The target was the cancer-related nucleoside-triphosphatase homolog-like protein of Tribolium castaneum.

Target sequence: MKNIILQGLPGVGKTTLTKKIANKLKDLAVDVTGFYTEELRENNYRIGFDVVTLDNKRGILARKTNAGDNSKYKVGNYSVHIEEFEKLVLPIFDNVKSIIIIDEIGKMEMFSKTFQANVERVITDKSIRVVATQHQSFNYRERGKQGQVT

Starting minibinder sequence: MAKLDPDPKSGISREDFEILLDILEPALEVFGISPDENRDRIVELLRELFRSDEGEEETVRFERDDGGVLVITGTQEIFRIDFSVKKRKRPRR

Computed backbone of the complex, before any changes:
Amino acid sequence: MKNIILQGLPGVGKTTLTKKIANKLKDLAVDVTGFYTEELRENNYRIGFDVVTLDNKRGILARKTNAGDNSKYKVGNYSVHIEEFEKLVLPIFDNVKSIIIIDEIGKMEMFSKTFQANVERVITDKSIRVVATQHQSFNYRERGKQGQVT
Amino acid sequence: MAKLDPDPKSGISREDFEILLDILEPALEVFGISPDENRDRIVELLRELFRSDEGEEETVRFERDDGGVLVITGTQEIFRIDFSVKKRKRPRR
């Protein structure tokens, strides 16, 4: 099965495209699961990121680091809530029947080694098609080779 | 060449071909070009990929008048969809 990686989406945003894809697949009654990453804002200031599953469960991916925060998992000014992320998204990987949306394969999400292992498992599973977003400057885990040839 | 149908010799099912089209066409919409006018180029990309040897890369490019570029690059294992916008400076005369 062919996997699809969305990169370099200036002017529209990668999440917008993944939502359009998911909605079109649902309209065609194709089994699709996964999650999106959404910015969270207060008074026009970005305060963090949420994960939203395709079945509308929501949880925290990251929040701005406060004084006194000693979290081990930080990207820029954000502390990553890795355990909440895992509780929300890891069960999705157990229920993939056909197509999984992964928005995003990025630095915050990759703090979870279990998430990383599940991503690698579904990308290599021929019965599963992955539609994933990846920032242009974060080219994680690209392996387009096939060794054993005829 | 059959227009909207997969080539029977390509080794893909009709259902797989249609699902891939349904995934790739929204990229045209996000890019801001008509899927109807450009669907044939996506169909040809898919047909070439399914005829190709494993690991061969096929590419299609779309360019808008404002300098925006959409590149769809695929192998038998993976598609990459890259959006870019170029600002062109025109010399004035």
């Amino acid at each position: 099965m062919k996997n699809i990686i969305l990169q370099g989406l200036p002017g529209v945003g990668k999440t917008t495209l993944t939502k359009k894809i998911a909605n079109k697949l649902k309209d065609l009654a194709v089994d699709v699961t996964g999650f999106y990453t959404e910015e969270l804002r207060e008074n026009n200031y970005r305060i963090g990121f949420d994960v939203v599953t395709l079945d509308n469960k929501r949880g925290i991916l990251a929040r701005k680091t406060n004084a006194g925060d000693n979290s081990k998992y930080k990207v820029g000014n954000y502390s990553v809530h890795i355990e909440e992320f895992e509780k929300l998204v890891l069960p999705i990987f157990d229920n993939v029947k056909s197509i999984i949306i992964i928005d995003e394969i990025g630095k915050m999400e990759m703090f979870s080694k279990t998430f990383q292992a599940n991503v690698e498992r579904v990308i290599t599973d021929k019965s599963i098609r992955v539609v994933a977003t990846q920032h242009q400057s974060f080219n994680y885990r690209e392996r387009g080779k096939q060794g054993q040839v005829t | 060449m059959a227009k909207l149908d997969p080539d029977p010799k390509s080794g893909i099912s009709r259902e797989d071909f249609e699902i891939l089209l349904d995934i790739l066409e929204p990229a045209l919409e996000v890019f801001g070009i008509s899927p109807d006018e450009n669907r044939d180029r996506i169909v040809e990309l898919l047909r070439e990929l399914f005829r190709s040897d494993e690991g061969e890369e096929e590419t299609v490019r779309f360019e808008r008048d404002d300098g925006g570029v959409l590149v769809i690059t695929g192998t038998q294992e993976i598609f990459r969809i890259d959006f870019s916008v170029k600002k062109r400076k025109r010399p004035r005369r």

All structures and binding changes described here were predicted by a computational model, and none was measured.

## Mutant 1: R80K/I81W

Both substitutions lay in the binder's third strand. R80 only grazed target I5, Q7, Q134 and N139, whereas I81 rested against target I4 and L6 and formed backbone hydrogen bonds with I5 and Q7.

Predicted binding was reduced, and the starting design was retained. The model could not place the mutant reliably, so its contacts were unknown. A bulky tryptophan may have crowded the pairing of binder and target strands, although R80K could also have contributed.

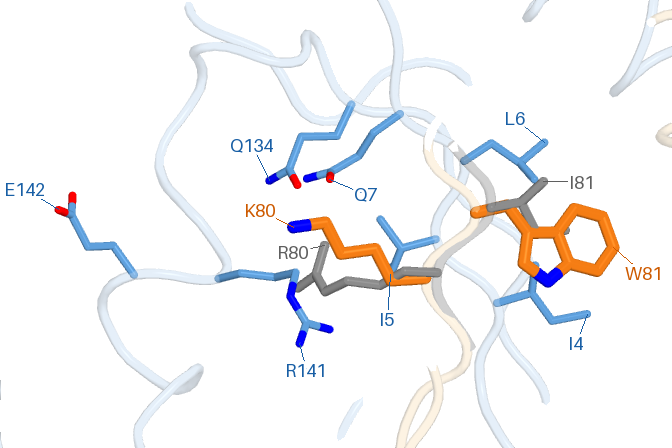
Binder substitutions R80K/I81W near target I4, I5, L6 and Q7, with old side chains in gray, new ones in orange and target residues in blue. The close-ups each come from a single predicted structure, whose polar contacts are dashed; the description keeps to bonds found in a majority of the models.

## Mutant 2: L20F/E54R

L20, in the binder's first helix, lay against target I4 and R129. The loop residue E54 had no consistent partner on the target.

The modelled interface deteriorated, and the pair was dropped. Again no dependable binding geometry emerged. A rigid phenyl ring may have fitted poorly in the space leucine had occupied, but an indirect effect of the charge reversal at position 54 could not be excluded.

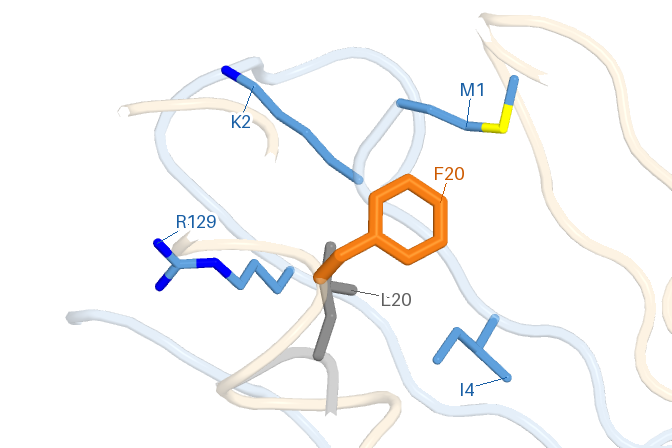
Binder substitution L20F beside target M1, K2, I4 and R129.

## Mutant 3: E77D

This substitution shortened an acidic side chain in the loop leading into the third strand, where E77 shared a backbone hydrogen bond with target N3.

Predicted binding was essentially unchanged, so E77 stayed. D77 made the same bond, while binder P26 lost touch with target I21. Because the bond involved only main-chain atoms and the charge was conserved, side-chain length probably mattered little.

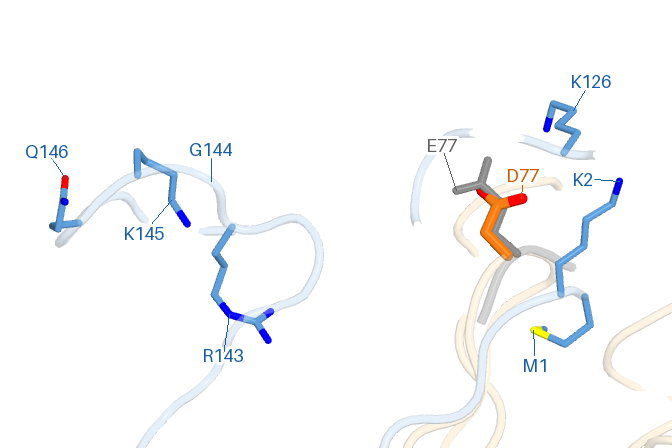
Binder substitution E77D with target M1, K2 and K126 among the surrounding residues.

## Mutant 4: F83W

Farther along the third strand, F83 touched target L9 and L17 and was hydrogen-bonded through its backbone to target G8.

The modelled interface was about as good as before, and the substitution was not adopted. W83 kept the contact with target L17 and reached V12, G13 and K14, but gave up L9 and the bond to G8. The site appeared to accommodate a larger ring by exchanging one set of interactions for another.

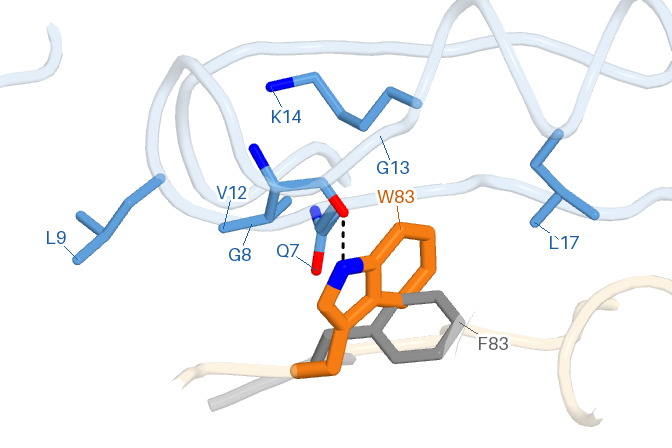
Binder substitution F83W among target G8, L9, V12, G13, K14 and L17.

## Mutant 5: F79I/S84L

In the same strand, F79 leaned on target I4 and made backbone hydrogen bonds with target N3 and I5. S84 merely brushed target G8.

The modelled interface improved, making this the best design so far, and both substitutions were carried forward. I79 preserved the backbone bonds and lay against target K2, while L84 found no lasting partner. Binder V30 gained a contact with target G13, and binder V85 with target L9. Isoleucine branches at its beta carbon and favors extended backbones, so it may have steadied the strand pairing, although neither substitution was tested alone.

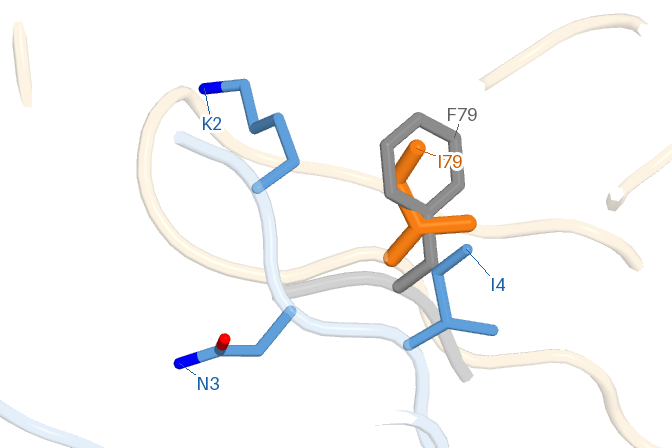
Binder substitution F79I next to target K2, N3 and I4.

## Mutant 6: R80Y

In the best design so far, the strand residue R80 made only glancing contact with target I5 and Q7.

Predicted binding was improved, and R80Y was kept. Y80 settled against target I5 and R141, and its neighbor I81 reached target L17. Meanwhile, the salt bridge from binder D16 to target R129 disappeared, as did the contact of binder P26 with target I21. Tyrosine probably suited this site because its ring could cover both a hydrophobic side chain and part of an arginine. It also removed a positive charge near R141.

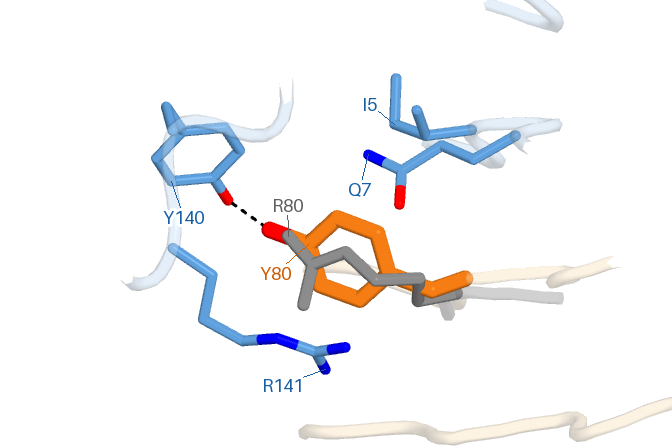
Binder substitution R80Y near target I5, Q7, Y140 and R141.

## Mutant 7: L20A/F83M

The helix residue L20 now touched target K2 and R129. On the strand, F83 contacted target V12 and L17 and formed a backbone hydrogen bond with target Q7.

This mutant reduced predicted binding and was set aside. A20 no longer engaged the target, whereas M83 retained the partners of phenylalanine. Binder D16 and I19 picked up target R129, but binder E29 lost its salt bridge to target K20, and I81 lost target L17. Truncating the leucine plausibly left a gap, though a flexible methionine may also have been a poorer anchor than an aromatic ring.

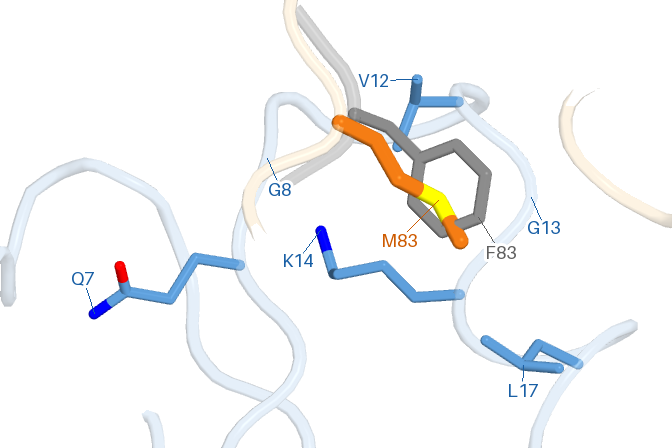
Binder substitution F83M beside target Q7, V12, G13 and L17.

## Mutant 8: E25I

E25, on the first helix, formed a salt bridge with target K24.

The change left predicted binding about level and was not carried forward. I25 made no persistent target contact, and binder D16 regained its salt bridge with target R129. The bridge to K24 thus seemed dispensable, either because water competes for such charges or because the regained bridge compensated.

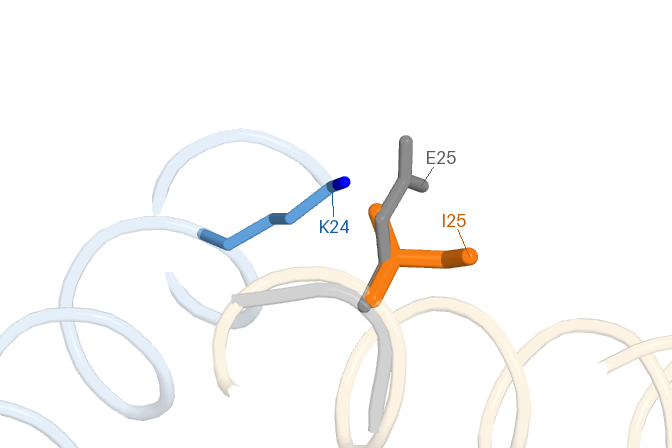
Binder substitution E25I opposite target K24.

## Mutant 9: E25R/I78V

Here the helix residue E25, the partner of target K24, had its charge reversed. The strand residue I78, which rested on target I5, was shortened.

The modelled interface deteriorated sharply, and neither substitution was kept. R25 stayed clear of the target, while V78 touched target N3 and I5. Binder D22 also lost its salt bridge with target K24, and I81 its contact with target L17. Since a neutral residue had been tolerated at position 25, repulsion between arginine and K24 was a plausible cause, but the share due to I78V was unknown.

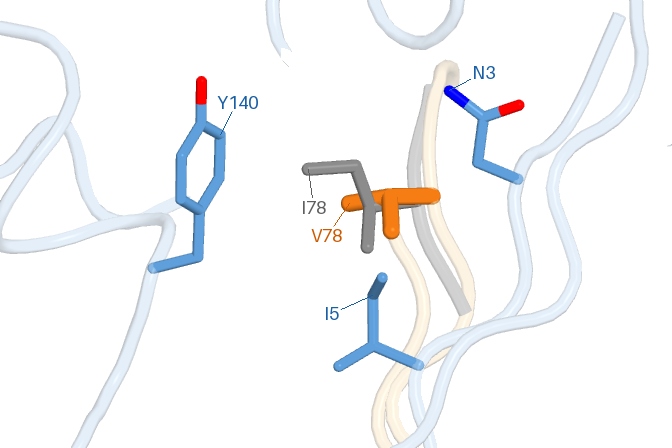
Binder substitution I78V near target N3, I5 and Y140.

## Mutant 10: I23D/I81L

These substitutions replaced isoleucines facing a hydrophobic part of the target. From the helix, I23 touched target I4 and I21. From the strand, I81 touched target I4, L6 and L17 and made backbone hydrogen bonds with I5 and Q7.

Predicted binding was greatly reduced, and both isoleucines were retained. D23 formed a salt bridge with target R129 but still sat against I4 and I21. L81 kept the backbone bonds, yet its side chain reached only target L6. Binder D22 lost target K24 and L28, while P26 gained target K20 and K24. Stripping water from a carboxylate among nonpolar groups probably cost more than the bridge returned, and leucine's different branching may have added to the loss.

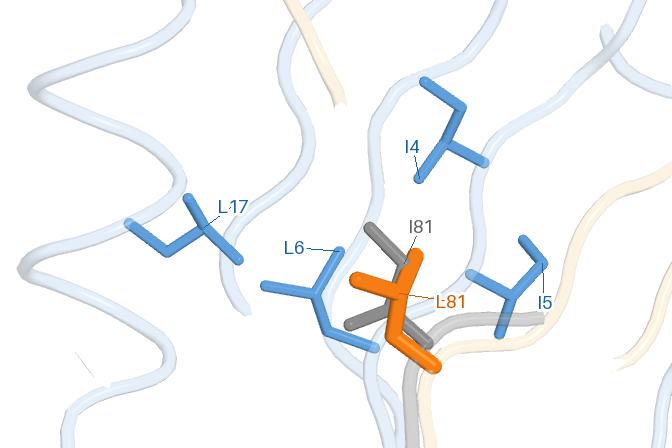
Binder substitution I81L with target I4, I5, L6 and L17.

## Mutant 11: V30L/L84A

V30, in the first helix, nestled against target G13, L17 and K20. The strand residue L84 made only fleeting contact with target Q136.

A large deterioration of the modelled interface followed, and the mutant was discarded. L30 touched only target L17, and A84 had no regular partner. The binder's E29 bridge to target K20 and I81 contact with target L17 were lost, although binder D16 and I19 gained target R129. The longer leucine may have held the helix away from a shallow site that fitted valine. L84A might also have weakened the strand, since alanine favors that conformation poorly.

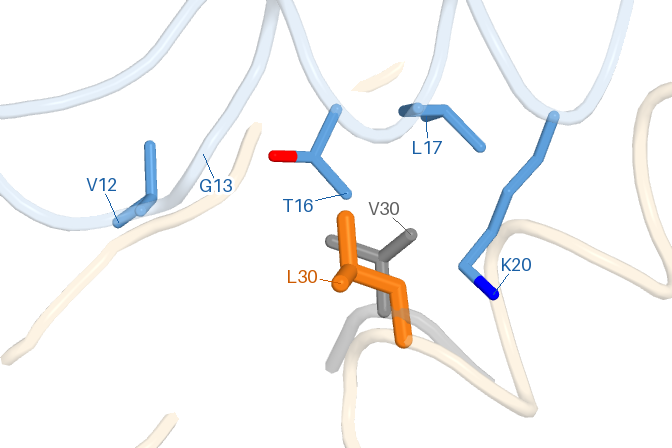
Binder substitution V30L facing target G13, T16, L17 and K20.

## Mutant 12: E25D/I79V

Each substitution removed one carbon from a side chain. E25 on the helix was paired with target K24, and I79 on the strand made backbone hydrogen bonds with target N3 and I5.

Predicted binding was reduced, leaving the best design so far in place. D25 kept the salt bridge and V79 the backbone bonds. Elsewhere, binder I81 lost target L17, and binder D16 regained its bridge to target R129. These contacts offered no clear explanation, although aspartate's weaker preference for helices or valine's smaller surface could have played a part.

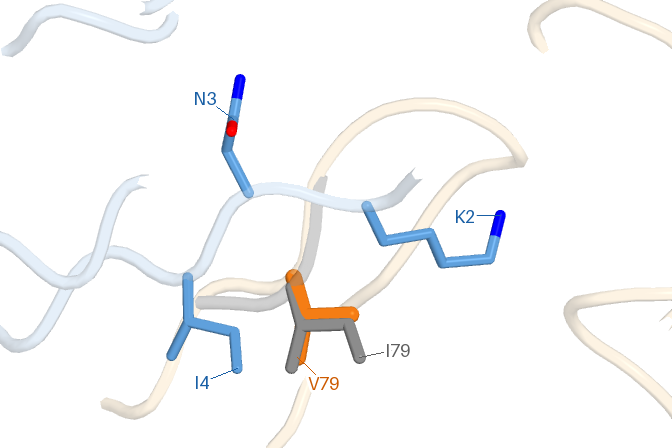
Binder substitution I79V alongside target K2, N3 and I4.

## Mutant 13: P26L/I78T

P26, within the first helix, only skimmed target L17, K20 and K24. The strand residue I78 lay against target I5.

The modelled interface improved, and both substitutions entered the best design so far. L26 fitted against target K20 and I21, and T78 touched target N3 and I5. The binder also repositioned: its D16 and L20 met target M1, and V30 reached target T16. In exchange, binder L20, D22 and E25 parted from target R129, L28 and K24, respectively. Leucine probably supplied more nonpolar surface and restored the backbone amide hydrogen that proline lacks, regularizing the helix. Threonine retained beta branching and may have suited the polar N3, so the credit could not be divided.

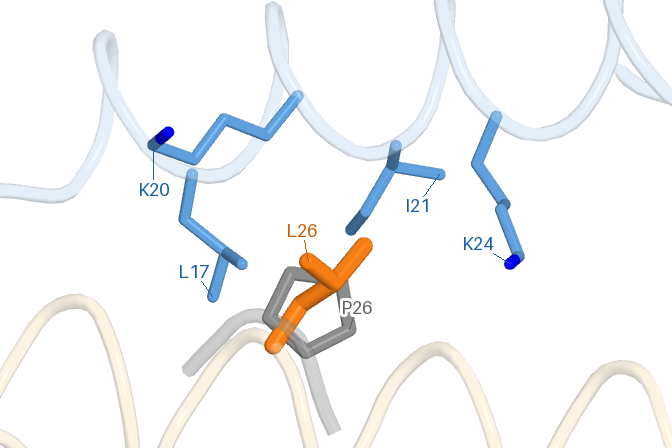
Binder substitution P26L against target L17, K20, I21 and K24.

## Mutant 14: E18V/D22N

Both substitutions removed negative charges from the first helix. E18 had no regular target contact, and D22 touched target K24.

There was no appreciable change in predicted binding, and the pair was not adopted. V18 remained out of contact and N22 still touched K24, while binder I19 gained target V30 and binder L26 gained target K24. Neither charge appeared essential in this arrangement.

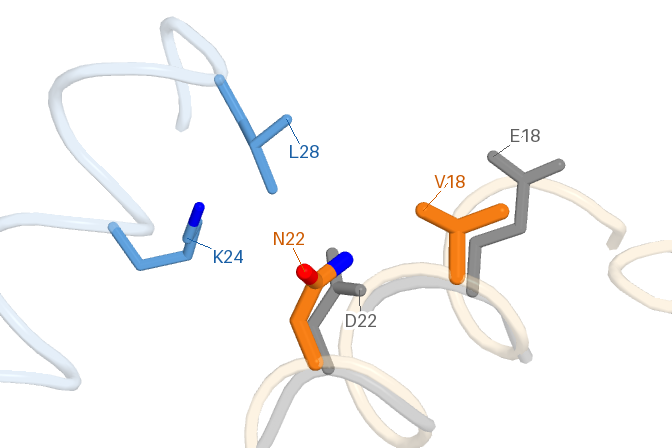
Binder substitutions E18V/D22N with target K24 and L28.

## Mutant 15: D82R

This substitution reversed the charge of the strand residue D82, which made only marginal contact with target Q7.

Predicted binding was effectively unchanged, so D82 remained. R82 lay more fully against Q7, but binder E77 lost its salt bridge with target K126. The gain and loss may have offset each other.

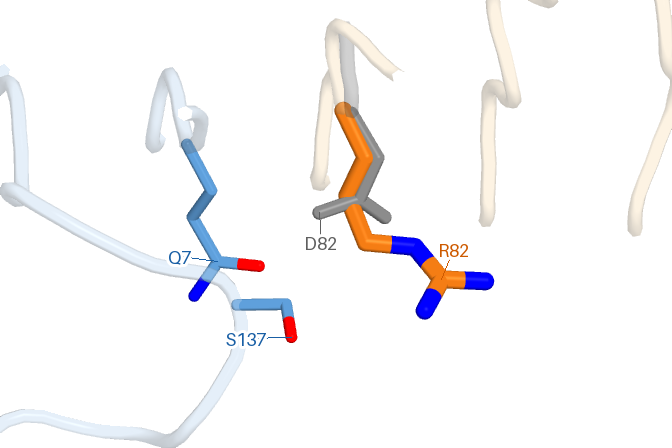
Binder substitution D82R near target Q7 and S137.

## The final design and the target's preferences

The best design overall was mutant 13, which carried P26L/I78T/F79I/R80Y/S84L. Its interface was modelled with confidence, and its predicted binding was greatly improved over the start.

Final sequence: MAKLDPDPKSGISREDFEILLDILELALEVFGISPDENRDRIVELLRELFRSDEGEEETVRFERDDGGVLVITGTQETIYIDFLVKKRKRPRR

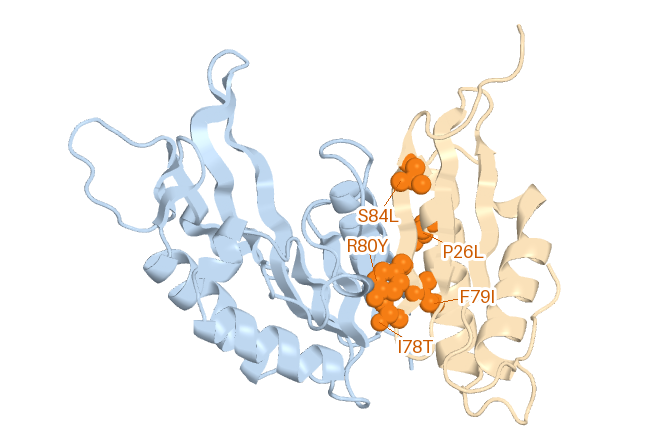
The final complex, with the target in pale blue, the binder in pale orange and side chains that differ from the start as orange spheres.

The predictions favored a binder that paired a strand with the target's first strand and laid a helix beside it. Binder residues 77, 79, 81 and 83 supplied backbone hydrogen bonds to target N3, I5 and Q7. The preferred side chains were isoleucine at 79 and 81, tyrosine at 80 against target I5 and R141, and an aromatic ring at 83 near target V12, G13 and L17. Threonine served at 78.

On the helix, the predictions favored aliphatic residues of well-matched size: L20 against target M1 and I4, I23 against I4 and I21, L26 against K20 and I21, and the compact V30 against G13, T16, L17 and K20. Binder positions 18, 22, 25, 77 and 82 each tolerated at least one substitution, and individual salt bridges seemed less important than nonpolar fit.

The changes to avoid, all inferred from paired substitutions, were a charge at 23, a positive residue at 25 facing target K24, proline at 26, and altered size or branching at 20, 30 and 81.